The target is an XRE family transcriptional regulator from Spirosomataceae.

Target sequence: MKPIEQIRSELRPIRSEATYREYLGIIDELVDCAENSPEEDVLELVSILVENYEAKHYPIEAPDPLEAIKIRMEEQGLRRKDMIDYFGSASRVSEVLNRKRPLTLEMIRKIHKGLGISAETLIAV

Starting binder: RREREAREREERLLERFIEYLGKRNPGFDDEEIEFARRAFGEAFDLNTRERRRELYRLLFKAIGRFGSEKGVIIIKLLQQFFDTYPPKSQ

Co-folded model of the target and the binder:
Amino acid sequence: MKPIEQIRSELRPIRSEATYREYLGIIDELVDCAENSPEEDVLELVSILVENYEAKHYPIEAPDPLEAIKIRMEEQGLRRKDMIDYFGSASRVSEVLNRKRPLTLEMIRKIHKGLGISAETLIAV
Amino acid sequence: RREREAREREERLLERFIEYLGKRNPGFDDEEIEFARRAFGEAFDLNTRERRRELYRLLFKAIGRFGSEKGVIIIKLLQQFFDTYPPKSQ
């Protein structure tokens, strides 16, 4: 492996599959590096470049916001009655989770703040 | 009781992930599905920093085994699943 500072200075936007694979090799060499090291800084920079390339060339469908809410409820042991503060009423909880009523912006704000689901996920209709 | 509930929760999330993967990729066969199942288990109990590093290790393996298209898609869907529903609060 080249000296870490040389790798850092040579990083460029990834414009080919060959460069993408080269940068994956750099990640593989650095993945076990010490926390807060110069190697970790380079690992993070290369990761940003790799992720940008992947987003353009290997797109995936956005997550379903209602599925994300249901999964978060399951992880945290939340029942539908526990969701009343987020949706406003028991009938609203049922209607939204059964796809009979859309998420409102107010619901999204509360769910984002209270359940930690990203706003990006919640607005991905 | 608590340990049983935690194990049952992990198993339910794994099944949801496998369904999530299969619905989006009907062309994946048993090898891709089994790799994804193992990858889920290896990444599930990690904190945010450790999970990111483990997903990089898994990405390298997935691309080597299945090629860039399938390998990247498996790991991106796993990452999307964990980002949408992190197993541990961070």

Every structure and binding outcome here is a computed prediction, not a measurement.

## Candidate 1

Does swapping R to H at binder position 49 leave predicted binding unchanged? Yes, essentially. In helix 3, arginine rests against the target's E35, and histidine keeps that contact while adding a hydrogen bond. The starting design stays.

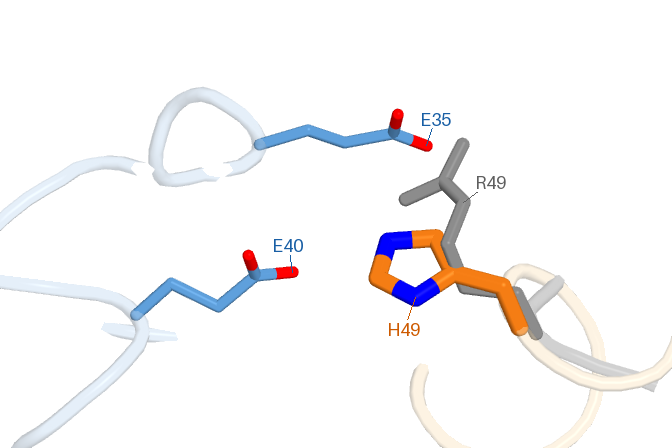
R to H at 49 near target E35 and E40, with the old side chain gray, the new one orange and target residues blue. These views use one predicted model apiece and draw its polar contacts as dashes; some don't hold up in repeat predictions, and the text doesn't count them.

## Candidate 2

How does predicted affinity respond to L to N at position 59 and F to H at 81? It holds steady. Position 59, in helix 3, trades contact with target L24 for a hydrogen bond to E54. Position 81, in helix 4, lets go of target I71, and binder Y56 loses its hydrogen bond to target E51. Gains and losses may cancel, and neither swap is kept.

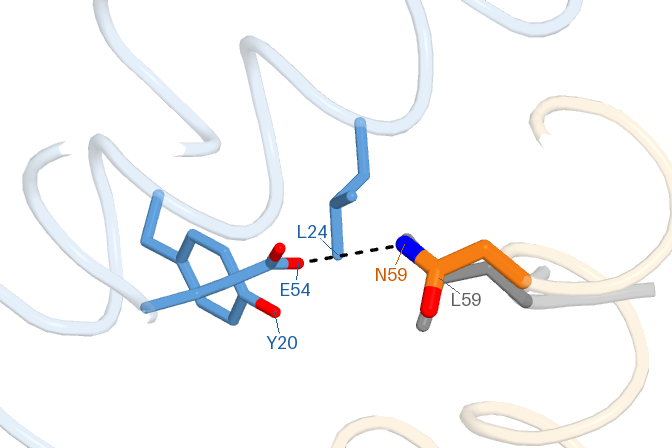
L to N at 59, with target Y20, L24 and E54.

## Candidate 3

After R to L at position 16 and E to Q at 69, is the binder predicted to attach better? No, about as before. In helix 1, leucine gives up arginine's salt bridge to target E74 but lies against I71, E74 and E75, perhaps compensating. In helix 4, glutamine touches target Y58 as glutamate does. Neither swap is kept.

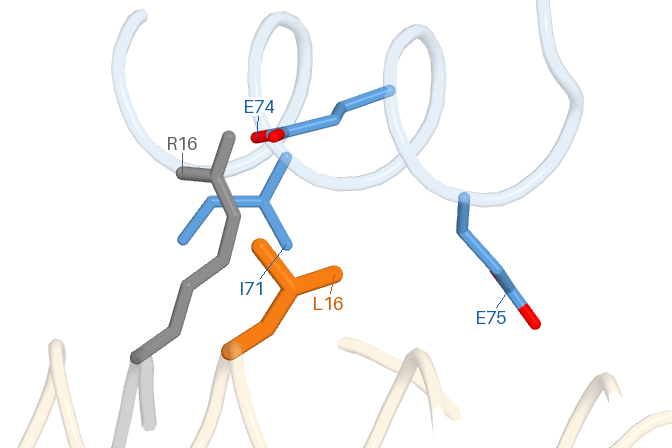
R to L at 16, with target I71, E74 and E75.

## Candidate 4

True or false: Y to F at position 85 costs the binder some predicted binding. False; it gains. Tyrosine at this loop position contacts only target I71, whereas phenylalanine nestles among A68, I71, R72 and I117. Shedding the polar hydroxyl probably lets the ring settle into this largely hydrophobic patch. Binder Y20 and R24 also pick up target E67. This becomes the best design so far.

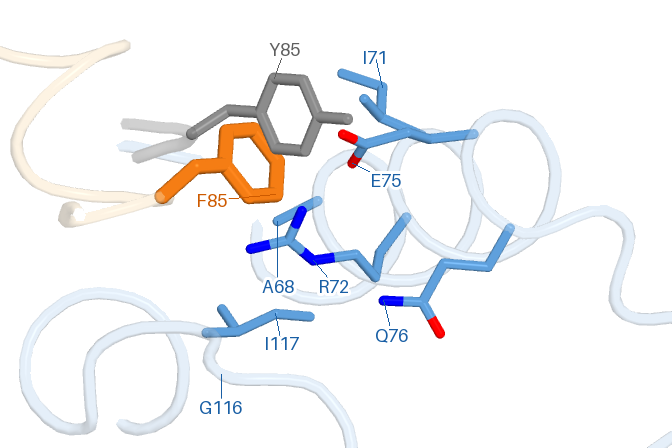
Y to F at 85, with target A68, I71, R72 and I117 among the residues drawn.

## Candidate 5

Would the binder be expected to bind better or worse after T to A at position 84? Worse. This helix 4 threonine hydrogen-bonds to target T121 and pairs backbone to backbone with S118. Alanine still touches T121, but those bonds disappear, as does the salt bridge from binder R24 to target E67. Threonine may help seat this end of the helix, and it stays.

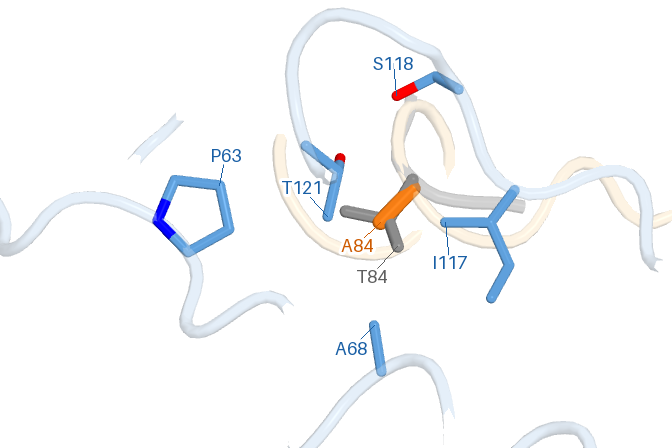
T to A at 84, with target A68, S118 and T121.

## Candidate 6

Do Y to F at position 56 and T to S at 84 leave predicted binding unchanged? Yes, roughly. In helix 3, phenylalanine keeps tyrosine's contact with target I27 and S47 but cannot hydrogen-bond to S47 or E51. Serine leaves target S118 and T121 for A68 and I71. Since threonine's bonds vanish here too, their loss may not fully explain alanine's result. Neither swap is kept.

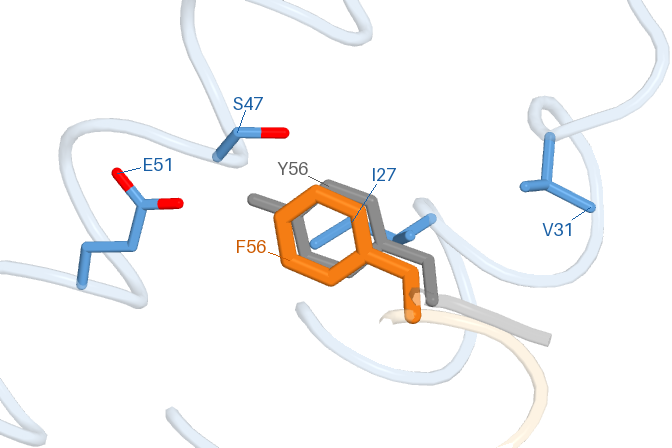
Y to F at 56, with target I27, S47 and E51.

## Candidate 7

What happens to predicted affinity with F to Y at position 60? It holds steady. Both rings, on helix 3, lie against target L24 and D28, and tyrosine also reaches G25. Its hydroxyl finds no hydrogen-bond partner on the target, which may be why it adds little. The swap is dropped.

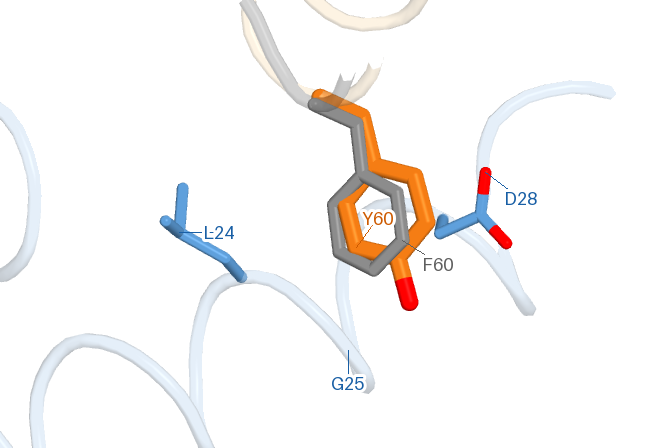
F to Y at 60, with target L24, G25 and D28.

## Candidate 8

With L to Q at position 13 and Q to K at 79, should the binder attach better? No, the prediction is much the same. In helix 1, leucine rests on target E75, while glutamine only grazes R72 and E75. In helix 4, position 79 loses a faint contact with target E51. Both positions seem peripheral, and neither swap is kept.

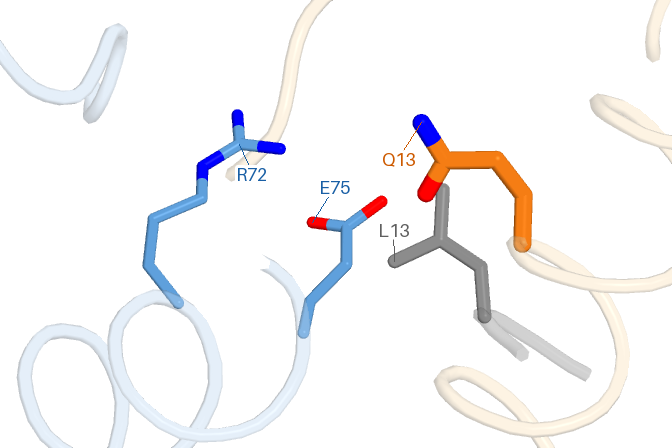
L to Q at 13, with target R72 and E75.

## Candidate 9

True or false: R to A at position 16 with R to P at 52 weakens predicted binding. False; binding is retained. Alanine loses the salt bridge to target E74 and merely brushes I71, while proline, in helix 3, loses the bridge to target E51. New bridges from binder R49 and R51 to target E120 and E54, respectively, may compensate. Neither swap is kept.

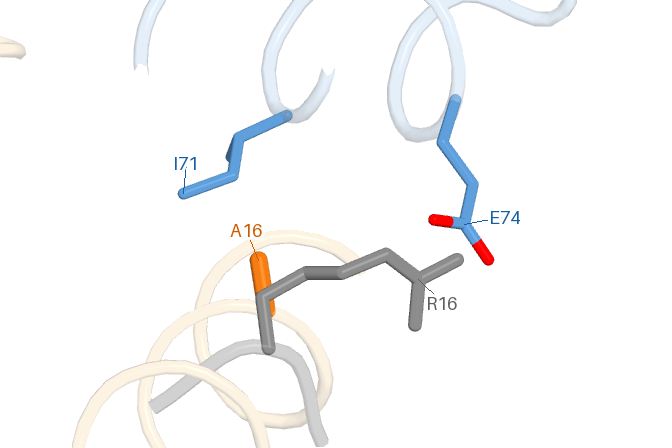
R to A at 16, with target I71 and E74.

## Candidate 10

Is predicted binding better or worse after R to F at position 53? Neither; it is similar. This helix 3 arginine forms a salt bridge with target E40 and hydrogen-bonds to the backbone of V31 and C33. Phenylalanine instead leans on target V31, D32 and L43, apparently replacing polar bonds with comparable packing. Arginine stays.

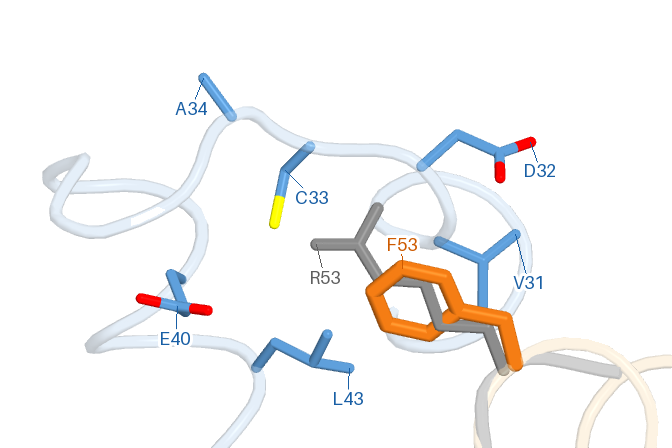
R to F at 53, with target V31, D32, C33, E40 and L43.

## Candidate 11

Does F to V at position 81 leave predicted binding unchanged? Yes, more or less. In the best design so far, phenylalanine only skims target I71, and the smaller valine makes no lasting target contact. There seems little to lose here, and the swap is dropped.

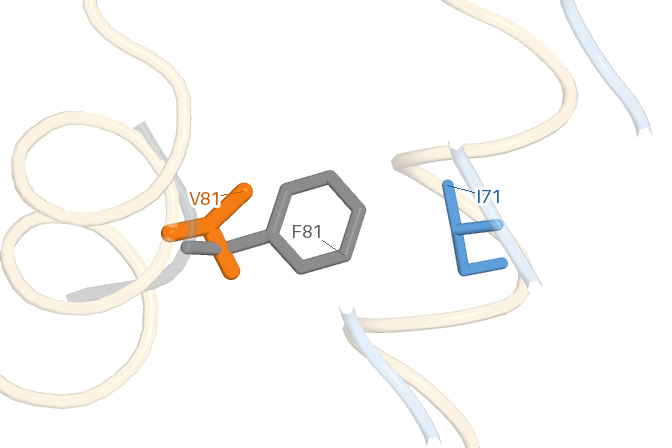
F to V at 81, with target I71.

## Candidate 12

How does predicted affinity change with L to F at position 59 and P to M at 86? It falls sharply. Leucine lightly touches target Y20, L24 and E54, whereas phenylalanine presses against E54. In the loop, proline grazes target G116, while methionine's backbone hydrogen-bonds to R72. Binder F85 loses target R72, and binder Y20 and R24 lose target E67. A bulky ring or a less rigid loop could be responsible, but the pair cannot be separated. Both are discarded.

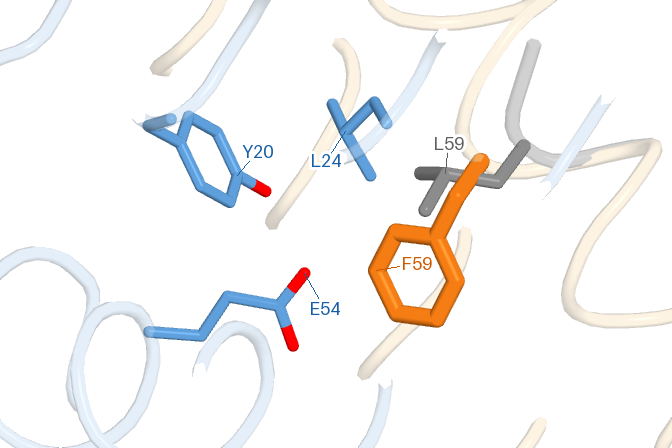
L to F at 59, with target Y20, L24 and E54.

## Candidate 13

After F to I at position 60 and S to I at 68, is the binder predicted to attach better? Yes, it is. Position 60 shifts from target L24 to I27 while keeping D28. In helix 4, serine 68 hydrogen-bonds to target E17 and R21 and touches Y58; isoleucine gives up those bonds but fits against E17, Y20, R21 and Y58. Broader nonpolar contact may help, though neither swap can be credited alone. Both join F85 in the best design so far.

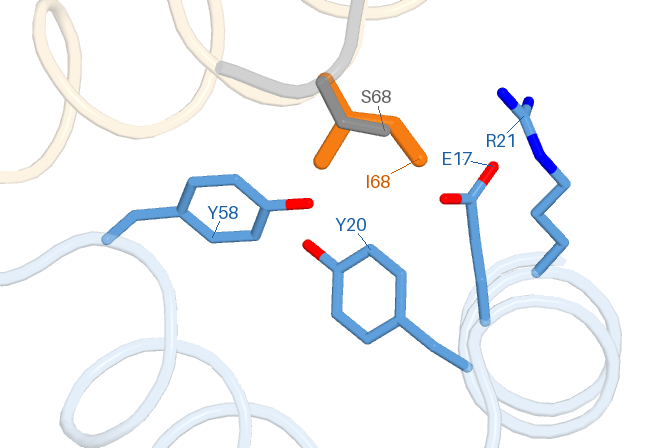
S to I at 68, with target E17, Y20, R21 and Y58.

## Candidate 14

True or false: T to A at position 84 costs this updated design some predicted binding. True, binding weakens again. The hydrogen bonds to target S118 and T121 go, and alanine instead touches A68 and bonds through its backbone to R72. Binder R12 also loses its bonds to target E75. The repeat suggests that alanine seats this region poorly, and threonine stays.

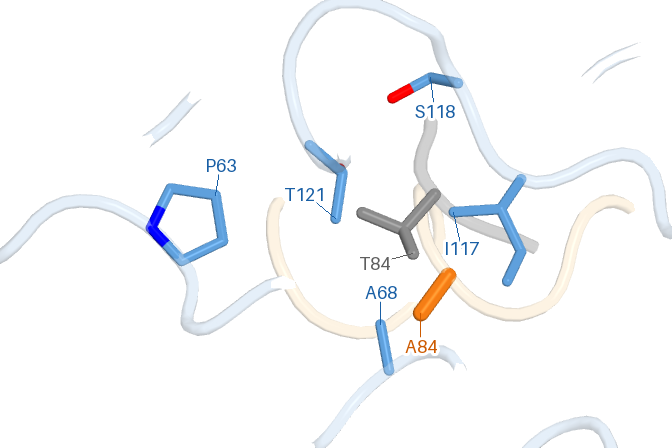
T to A at 84, with target A68, S118 and T121.

## Candidate 15

Should the binder bind better or worse after R to Y at position 24? Worse, in the prediction. This helix 1 arginine forms a salt bridge with target E67, whereas uncharged tyrosine lies against target I60. Binder Y20 loses E67 too. Positive charge plausibly suits this acidic spot, although the bridge also disappears in candidate 11 without evident cost. Arginine stays.

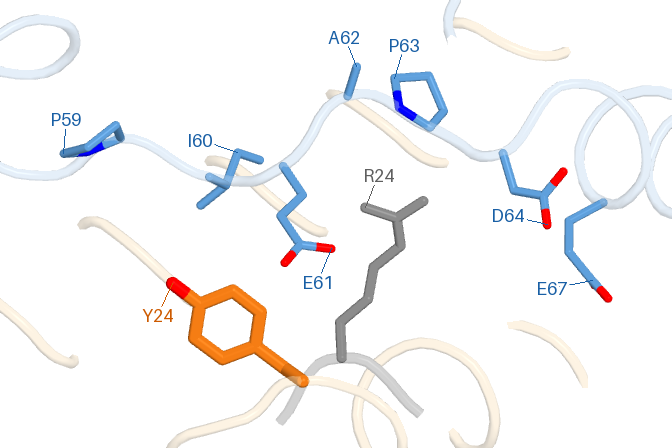
R to Y at 24, with target I60 and E67 among the residues drawn.

## Candidate 16

Does L to K at position 59 leave predicted binding unchanged? No, it goes down. Leucine only brushes target L24 and E54, while lysine lies along E54 and forms a salt bridge with it. That gain does not explain the decline. Binder Y20 loses target E67, so the longer, charged side chain may disturb the wider fit. Leucine stays.

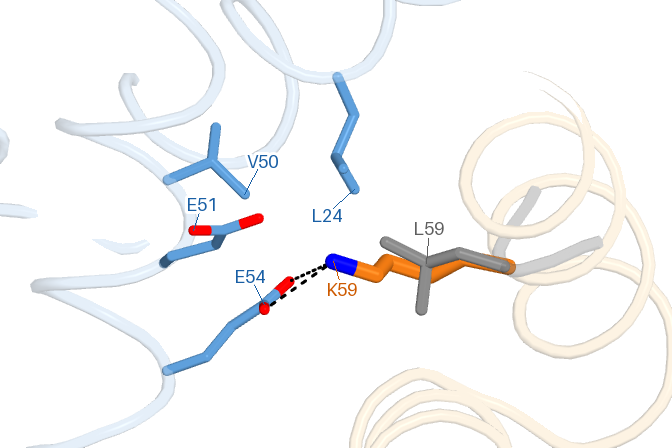
L to K at 59, with target L24, V50, E51 and E54.

## What the predictions favor

The best design overall is candidate 13, carrying Y to F at 85, F to I at 60 and S to I at 68. Its modelled interface is confident, and it is predicted to bind far better than the start.

Final binder: RREREAREREERLLERFIEYLGKRNPGFDDEEIEFARRAFGEAFDLNTRERRRELYRLLIKAIGRFGIEKGVIIIKLLQQFFDTFPPKSQ

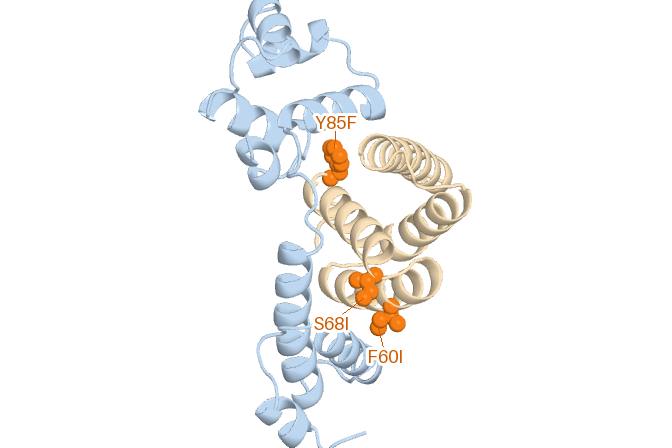
The final complex, with the target pale blue, the binder pale orange and side chains that differ from the start as orange spheres.

The predictions favor nonpolar side chains on two parts of this target: phenylalanine at binder position 85 against target A68, I71, R72 and I117, and isoleucines at 60 and 68, tested only together, against target I27 and D28 and the patch around Y20 and Y58. They also favor threonine at 84, beside target S118 and T121, and arginine at 24, near target E67.

Binder Y56, V72, L77 and Q80 supply further contact, though the last three are untested. Positions 49, 53 and 81 accept the single swaps tried, and 13, 16, 52, 56, 69 and 79 accept theirs in pairs, so many individual polar bonds appear replaceable.

The predictions argue against alanine at 84, tyrosine at 24, lysine at 59, and phenylalanine at 59 combined with methionine at 86. Even on this acidic surface, a new salt bridge is no guarantee of better predicted binding.